Client: The target is a NADAR domain-containing protein from Ciliophora, possibly just one domain of it: MEDRKIIYFYGEPSPRVRDEDVYLNNYDLSGFKVGDQAYQSVEHYFQSEKYRGYPNANAEEIRKAVIDAIDADTSKKLARTYQDSDKQQSLNADHWHKWEERKDQVMRDAIEYKFAQNEELRKKLIETGDAVLIEDSPVDKYWGGAVEGSLNKLGNMLMEYREKARKEQA
The starting design is this minibinder: MKKVRVYRTKQKVDGKEEDTVLAIIEKNGEEVAVDLPPSVKTDEEVKEELKKRGYKNVEIIGPF

Structure prediction before any mutation:
């Protein structure tokens, strides 16, 4: 049993996040396509998927606005605006419960789309070997791994994809 | 009392995916990650495994 090195990644500068590891973050504008729809980043895709099957008449307008947002941060804020409004008004609870059940698979799919369609990034990810990948988020305990009680789900999913990609390269 | 972060992850053991615990420990002033054996699952088992490796007086920080 050997110790593994740790690679921290995040979308903002941090003392322990190296420039060469920034591509791992969900805000990276490493575009990909799902069918005929292009997405600018994992984050745009993830946030837009919140509104697939959304029961309000403006569902497709929201999805388009999220997909077309100028950057990942804007896409997230826009998606959260409608989500938080529903929560405040106690609306669409069944939709948001189903979203919580879907969100992990949506993230796994996004990671696969990003790295399968961006060979240079996929190669860099494989070259991290067996390093443990940790999202250095100061606040996110679900996706991130840097604060007390965090799950590092994003890092785990990246490592899962890394192993899949390594095997397919052989 | 040192706080040790843990993560629940999957690791292949003999071609089968097993749920395992990954612990973040300090070695020579640097953080490293250690995969614990698949038989180690509970906080008490993690503490015991870390004690075998010389890391005592730890508080396990992670999802329950």
């Amino acid at each position: 049993m050997e110790d593994r090195k740790i690679i921290y990644f995040y979308g903002e500068p941090s003392p322990r996040v190296r420039d060469e590891d920034v591509y791992l973050n969900n805000y990276d504008l490493s575009g990909f396509k799902v069918g005929d729809q292009a997405y600018q980043s994992v984050e745009h895709y993830f946030q837009s998927e919140k509104y697939r099957g959304y029961p309000n008449a403006n569902a497709e307008e929201i999805r388009k606005a999220v997909i077309d947002a100028i950057d990942a941060d804007t896409s997230k804020k826009l998606a959260r605006t409608y989500q938080d409004s529903d929560k405040q008004q106690s609306l669409n609870a069944d939709h948001w419960h189903k979203w919580e059940e879907r969100k992990d698979q949506v993230m796994r799919d996004a990671i696969e789309y990003k790295f399968a369609q961006n060979e240079e990034l996929r190669k860099k990810l494989i070259e991290t070997g067996d390093a443990v990948l940790i999202e250095d988020s100061p606040v996110d305990k679900y996706w991130g791994g840097a604060v007390e009680g965090s799950l590092n789900k994003l890092g785990n999913m990246l490592m899962e994809y890394r192993e899949k990609a390594r095997k397919e390269q052989a | 009392m040192k706080k040790v972060r843990v993560y629940r992850t999957k690791q292949k053991v003999d071609g089968k995916e097993e749920d395992t615990v990954l612990a973040i420990i300090e070695k020579n002033g640097e953080e490293v990650a250690v995969d614990l054996p698949p038989s180690v699952k509970t906080d008490e088992e993690v503490k015991e495994e870390l004690k075998k490796r010389g890391y005592k007086n730890v508080e396990i920080i992670g999802p329950f």

Consultant: All structures and binding effects discussed here are inferred by computation, not observed in experiments.

Client: What does A33I do to the binder?

Consultant: It is predicted to impair binding severely. Ala33, in the binder's third strand, forms a backbone hydrogen bond with target Arg4 and nestles against target Ile6 and Val132. With isoleucine, no reliable complex emerges. The branched side chain probably needs more room than the closely paired backbones allow, so the starting design remains the reference.

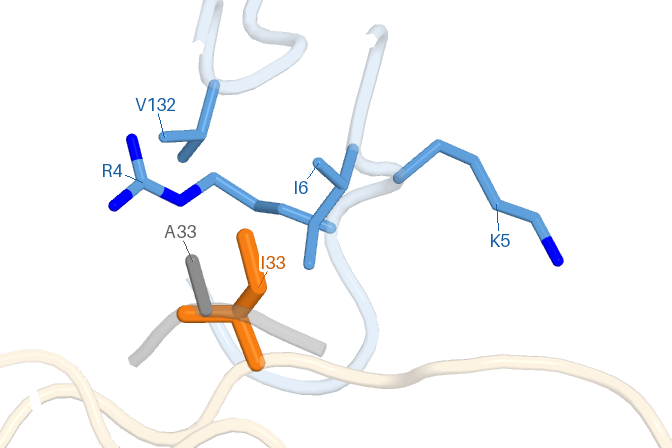
A33I beside target Arg4, Lys5, Ile6 and Val132, with the old side chain gray, the new one orange and the target's residues blue. Each close-up shows one of several predicted models, with close polar atoms joined by dashes; the text goes by what most predictions agree on, which may be fewer bonds.

Client: How about K3M with E31H?

Consultant: The modelled interaction gets much weaker, and the binder's placement becomes uncertain. In the reference, binder Lys3 has no consistent partner, while Glu31, in the third strand, hydrogen-bonds to target Tyr8 and forms a salt bridge with target Arg16. Losing that acid is the likelier cause, though the two substitutions are not separated.

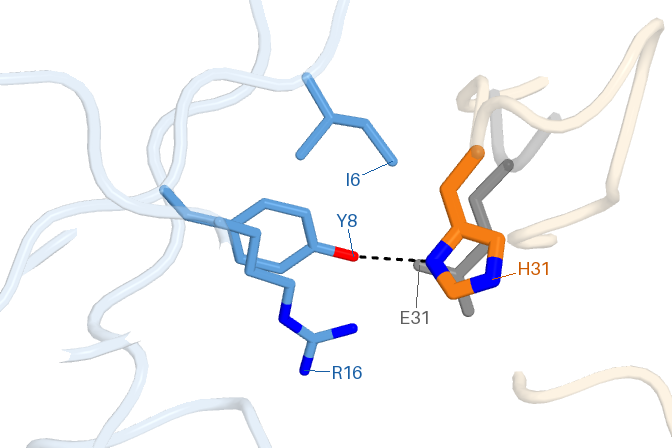
E31H with target Ile6, Tyr8 and Arg16.

Client: And A33L?

Consultant: Computed binding goes down sharply, again without a dependable bound structure. Leucine branches farther from the backbone than isoleucine, yet fares similarly. That suggests the space beside target Ile6 and Val132 limits size, whatever the branching.

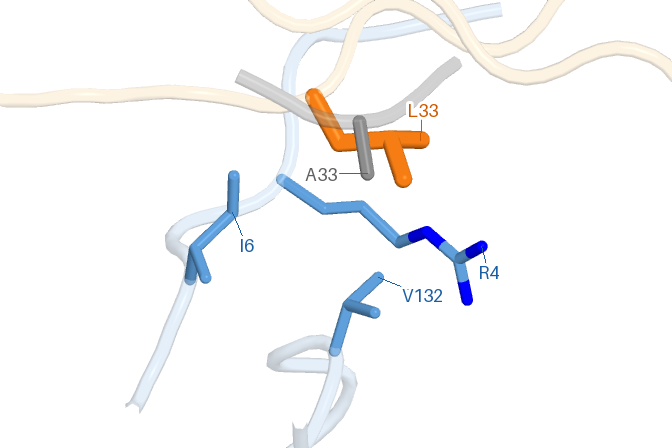
A33L among target Arg4, Ile6 and Val132.

Client: What happens with R5K and Y7F, both in the first strand?

Consultant: Predicted binding is essentially unchanged. Binder Lys5 lacks arginine's hydrogen bond to target Tyr8. Phe7 still touches target Asn152, but loses tyrosine's contacts with Ile134 and Gly145, including the hydroxyl's bond to the Gly145 backbone. Farther along, binder Thr9 and Lys12 gain hydrogen bonds to target Asn156 and Glu160, perhaps compensating. The reference stays.

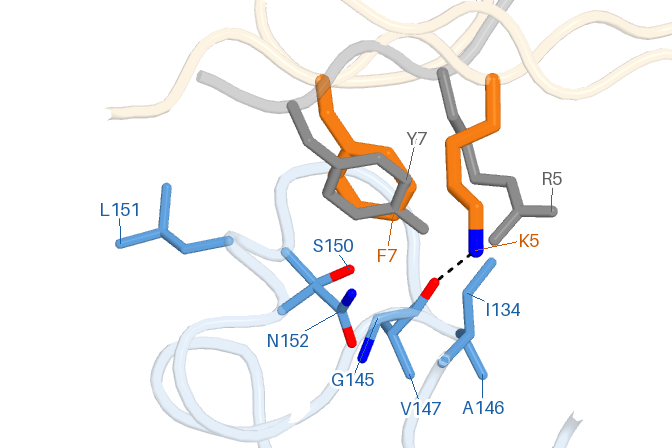
Y7F and R5K near target Ile134, Gly145, Ala146 and Asn152.

Client: What about T9S with P63K?

Consultant: This design is expected to be a stronger binder. Binder Thr9 only grazes target Asn156, whereas the smaller serine hydrogen-bonds to it, as does nearby binder Gln11. In the binder's tail, Pro63 merely brushes target Ser150, while Lys63 makes a backbone hydrogen bond with target Gly149. Replacing proline frees a backbone NH and relaxes the chain, which may help. Either substitution could be responsible, and both enter the new reference.

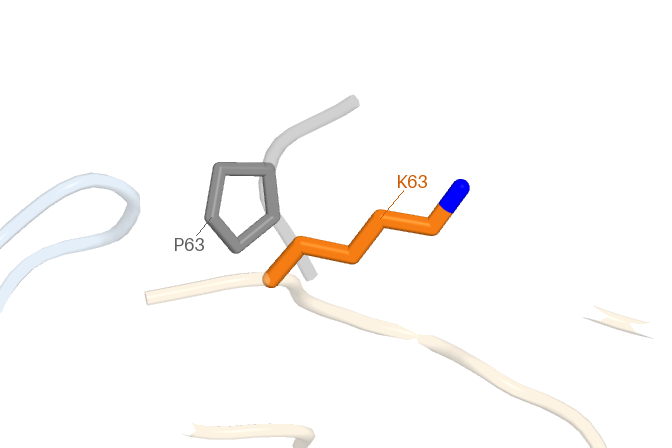
P63K, with the old binder laid onto the new pose and no target residue close enough to be drawn.

Client: How do R5W and K12N fare?

Consultant: Together they are predicted to weaken binding. Binder Trp5 finds no lasting partner, giving up arginine's hydrogen bond to target Tyr8. Asn12 keeps lysine's contacts with target Glu160 but no longer lies against Arg108. Binder Tyr7 also leaves target Ile134 and Gly145. Removing positive charges near target Arg16 and Arg108 apparently cannot offset these losses, and neither substitution is kept.

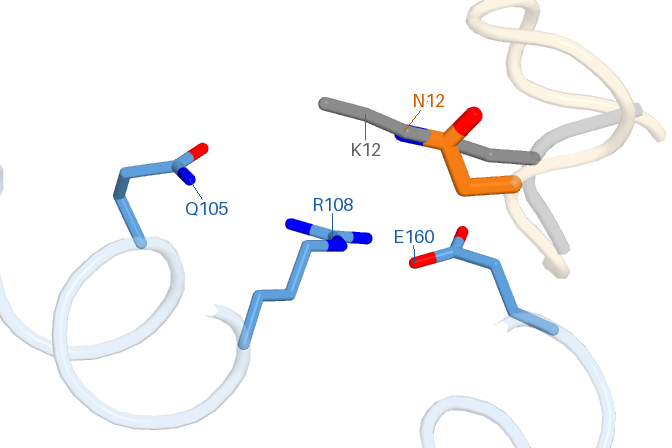
K12N with target Gln105, Arg108 and Glu160.

Client: What does E31N do alone?

Consultant: It makes the modelled interaction far weaker, leaving no trustworthy arrangement of the two chains. Binder Glu31 hydrogen-bonds to target Tyr8 in the reference. Asparagine is polar too, but shorter and uncharged, so reach, charge or both seem to matter.

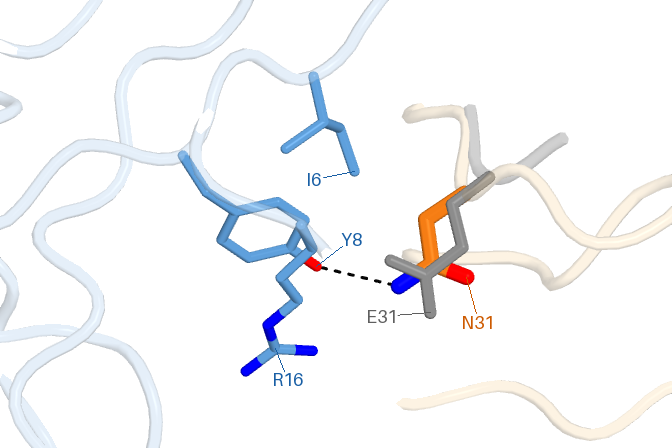
E31N beside target Ile6, Tyr8 and Arg16.

Client: And its neighbor, with V32N?

Consultant: Computed binding goes down. Binder Asn32 rests against target Asp3 just as valine does, so the local contact does not explain it. Elsewhere, binder Tyr7 trades its hydrogen bond to target Gly145 for one to Asn152, and binder Gln11 loses its bond to target Asn156. Valine favors strands more than asparagine does, and may hold this edge in better shape.

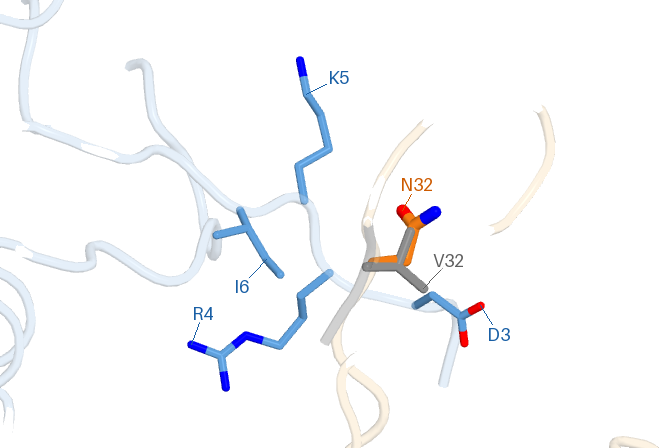
V32N alongside target Asp3, Arg4, Lys5 and Ile6.

Client: What is the effect of Q11E?

Consultant: The design is expected to be a weaker binder. Gln11, in the binder's first strand, lies against target Asn156 and hydrogen-bonds to it, while glutamate only skims target Met159. Binder Lys12 also loses its contact with target Arg108 and its backbone bond to Glu160. Plausibly, a negative charge is unwelcome so near that target acid.

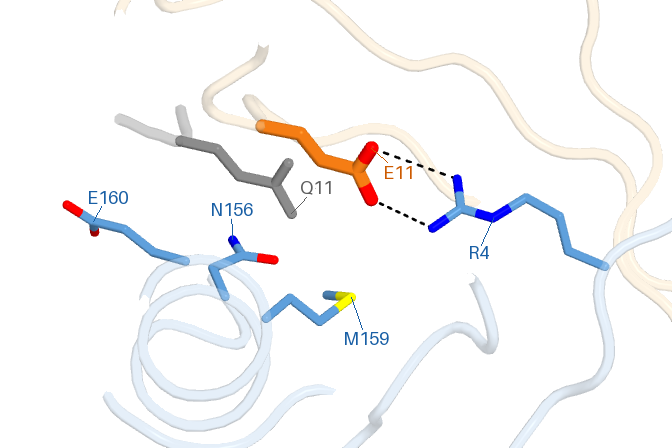
Q11E with target Arg4, Asn156, Met159 and Glu160.

Client: What about Q11M with K12R?

Consultant: This pair is predicted to improve binding. Binder Met11 gives up glutamine's hydrogen bond but spreads across target Asn156, Met159 and Glu160, a helical surface that seems to suit a flexible, nonpolar side chain. Binder Arg12 retains lysine's contacts with target Arg108 and Glu160 and adds a hydrogen bond to target Gln105. Both substitutions carry forward into the reference.

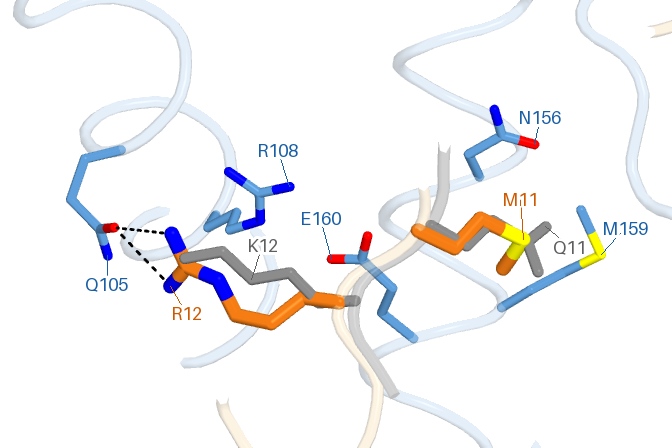
K12R and Q11M against target Gln105, Arg108, Asn156, Met159 and Glu160.

Client: How does E31A compare with that reference?

Consultant: The modelled interaction gets weaker. Alanine cannot hydrogen-bond to target Tyr8 and hardly reaches it or Ile6. Binder Arg5 loses its own bond to Tyr8 as well, suggesting that Glu31 helps position it.

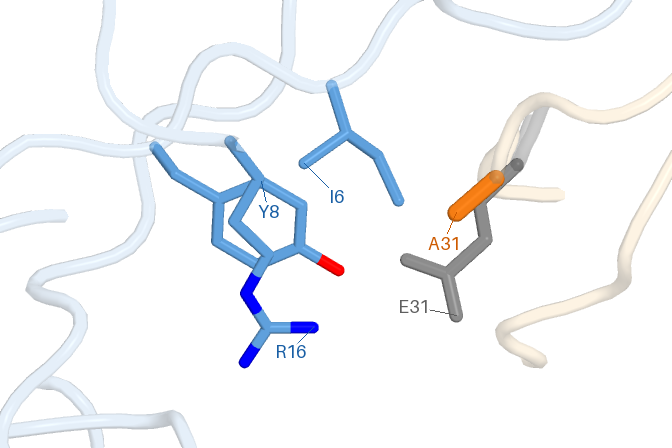
E31A near target Ile6, Tyr8 and Arg16.

Client: And E31K together with K56E?

Consultant: These are predicted to impair binding. Binder Lys31 makes only glancing contact with target Ile6 and Tyr8, and puts a positive charge near target Arg16. The hydrogen bonds from binder Arg5 to Tyr8 and from binder Lys63 to target Gly149 disappear too. Binder loop position 56 has no regular partner either way, so position 31 is the likelier culprit.

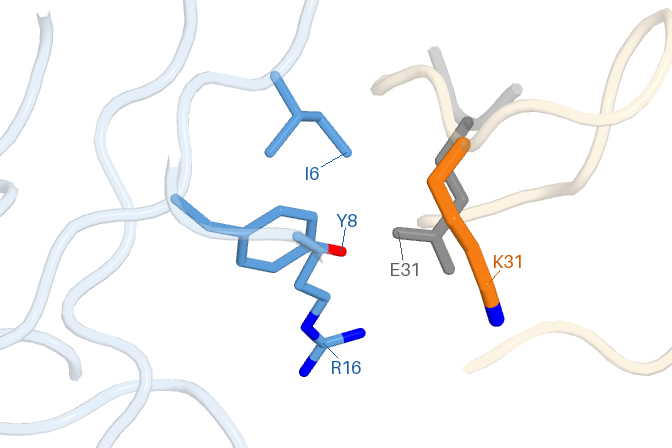
E31K with target Ile6, Tyr8 and Arg16.

Client: What do D35N and R53S do?

Consultant: They lower computed binding. Asp35, in the binder's third strand, forms a salt bridge with target Arg4, which asparagine reduces to a hydrogen bond. Position 53, in the binder's helix, scarcely meets target Met1 before or after. The lost charge pairing is a reasonable explanation, although binder Tyr7, Tyr55 and Lys63 also shed contacts.

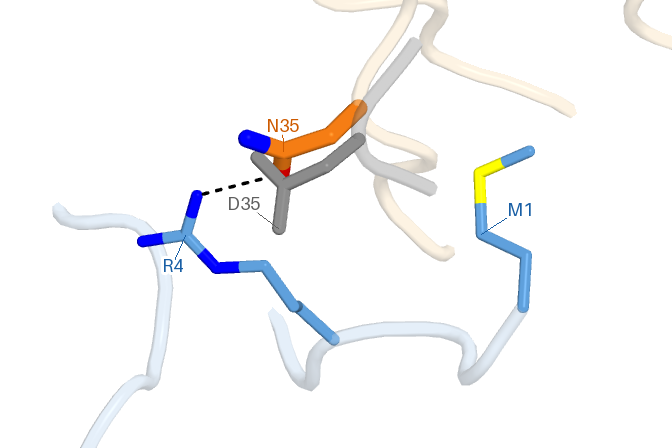
D35N beside target Met1 and Arg4.

Client: What about M11Q with F64M?

Consultant: Expect a weaker binder, by the predictions. Binder Gln11 regains its hydrogen bond to target Asn156 but gives up methionine's contact with Met159 and Glu160. At the binder's end, Phe64 covers target Val147 and Glu148, while methionine reaches only Glu148. Binder Ser9 and Arg12 also lose hydrogen bonds, to target Asn156 and Gln105. Both substitutions reduce packing, so either may contribute.

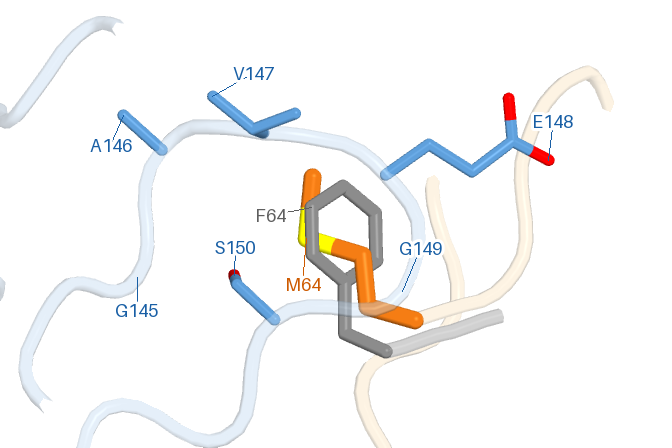
F64M along the target loop from Gly145 to Ser150.

Client: And M11E with A33M?

Consultant: Predicted binding falls steeply, and no convincing complex forms. The design puts an acid where binder Met11 meets target Met159 and Glu160, and a long side chain where binder Ala33 fits against target Ile6 and Val132. Both echo earlier setbacks, and the severity resembles the other enlargements of Ala33.

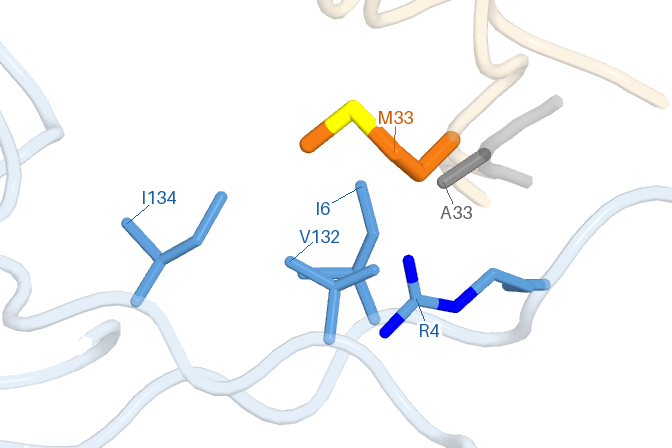
A33M among target Arg4, Ile6, Val132 and Ile134.

Client: How do E31L and D35Y turn out?

Consultant: They are predicted to weaken binding greatly, with the binding mode left unresolved. The binder's third strand loses the acid that bonds to target Tyr8 and the acid that pairs with target Arg4. Neither leucine nor tyrosine supplies that charge, but their shares of the damage are unknown.

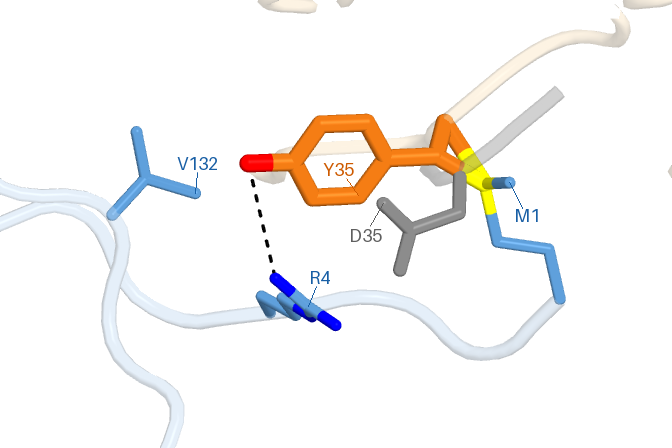
D35Y with target Met1, Arg4 and Val132.

Client: What happens with K63E and F64R in the tail?

Consultant: The modelled interaction gets weaker. Binder Lys63's backbone bond to target Gly149 is gone, as is Phe64's packing against target Val147 and Glu148. Neither new residue settles on the target, so Arg64 forms no lasting salt bridge with Glu148. The reference is unchanged.

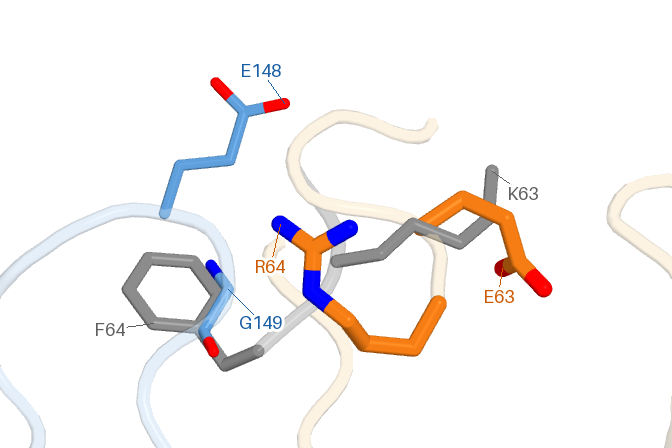
F64R and K63E near target Glu148 and Gly149, with the old binder laid onto the new pose.

Client: What does Y7L do?

Consultant: It is predicted to strengthen binding greatly. Binder Tyr7 lies against target Ile134 and Gly145 and hydrogen-bonds to the Gly145 backbone, whereas leucine touches Asn152. Binder Arg5 now takes over the Gly145 bond and rests on target Ala146, while binder Ser9 gains a bond to the backbone of target Leu151. The tail loses its Lys63 bond to target Gly149 and its Phe64 packing. Removing the ring may let the first strand sit better against the target loop. This design becomes the reference.

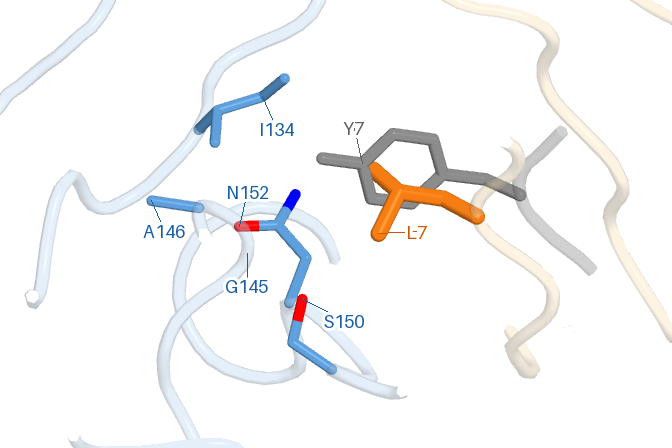
Y7L with target Ile134, Gly145, Ala146, Ser150 and Asn152.

Client: And R12K on that background?

Consultant: Computed binding stays about level. Both binder residues lie against target Arg108 and Glu160, and both make the backbone hydrogen bond to Glu160, which needs no particular side chain. Arginine's earlier bond to target Gln105 is already absent here. This hints that Met11 mattered more in the earlier pair, though the background differs. Arg12 stays.

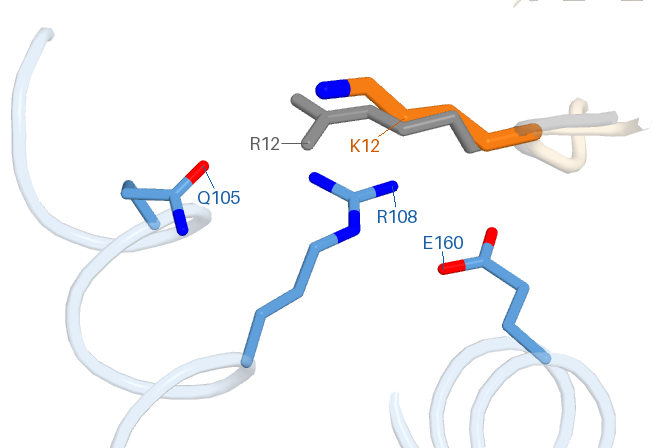
R12K beside target Gln105, Arg108 and Glu160.

Client: Which design is best overall?

Consultant: The one carrying Y7L, T9S, Q11M, K12R and P63K. It has a confidently modelled interface and is expected to be a much stronger binder than the start. Its sequence is: MKKVRVLRSKMRVDGKEEDTVLAIIEKNGEEVAVDLPPSVKTDEEVKEELKKRGYKNVEIIGKF

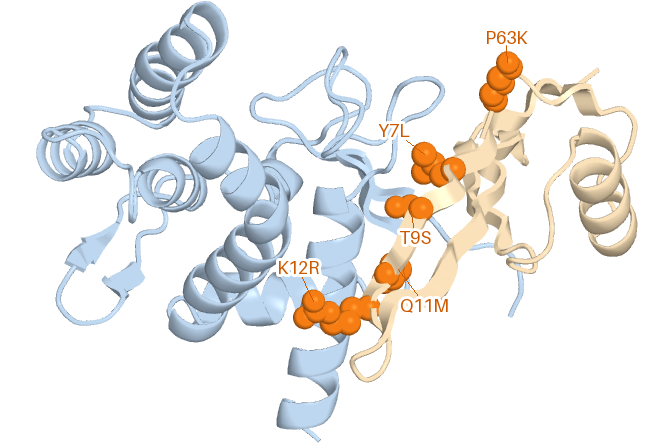
The whole final complex, with the target pale blue, the binder pale orange and the side chains that differ from the start as orange spheres.

Client: So what does this target want from a binder?

Consultant: The predictions favor a closely fitting third strand. Binder Ala33 makes the backbone bond to target Arg4 and sits against target Ile6 and Val132, with binder Ile24 and Leu22 adding nonpolar contact. Around it, they favor Glu31 for target Tyr8 and Arg16, strand-forming Val32, and Asp35 for target Arg4.

In the binder's first strand, they favor leucine over tyrosine at 7, with Arg5 reaching the backbone of target Gly145. Small, polar Ser9 bonds to target Leu151 and Asn156, and flexible Met11 covers target Asn156 and Met159, though both came in with other substitutions. Arginine and lysine serve similarly at 12. Binder Asp14, Glu17 and Lys27 form salt bridges with target Lys167, Arg108 and Asp3, but their importance is untested.

The predictions argue against enlarging Ala33, replacing Glu31, or putting asparagine at 32 or glutamate at 11. Designs that remove Asp35 or Phe64 also fare worse, though always with a second substitution, and Phe64's packing is absent from the final complex.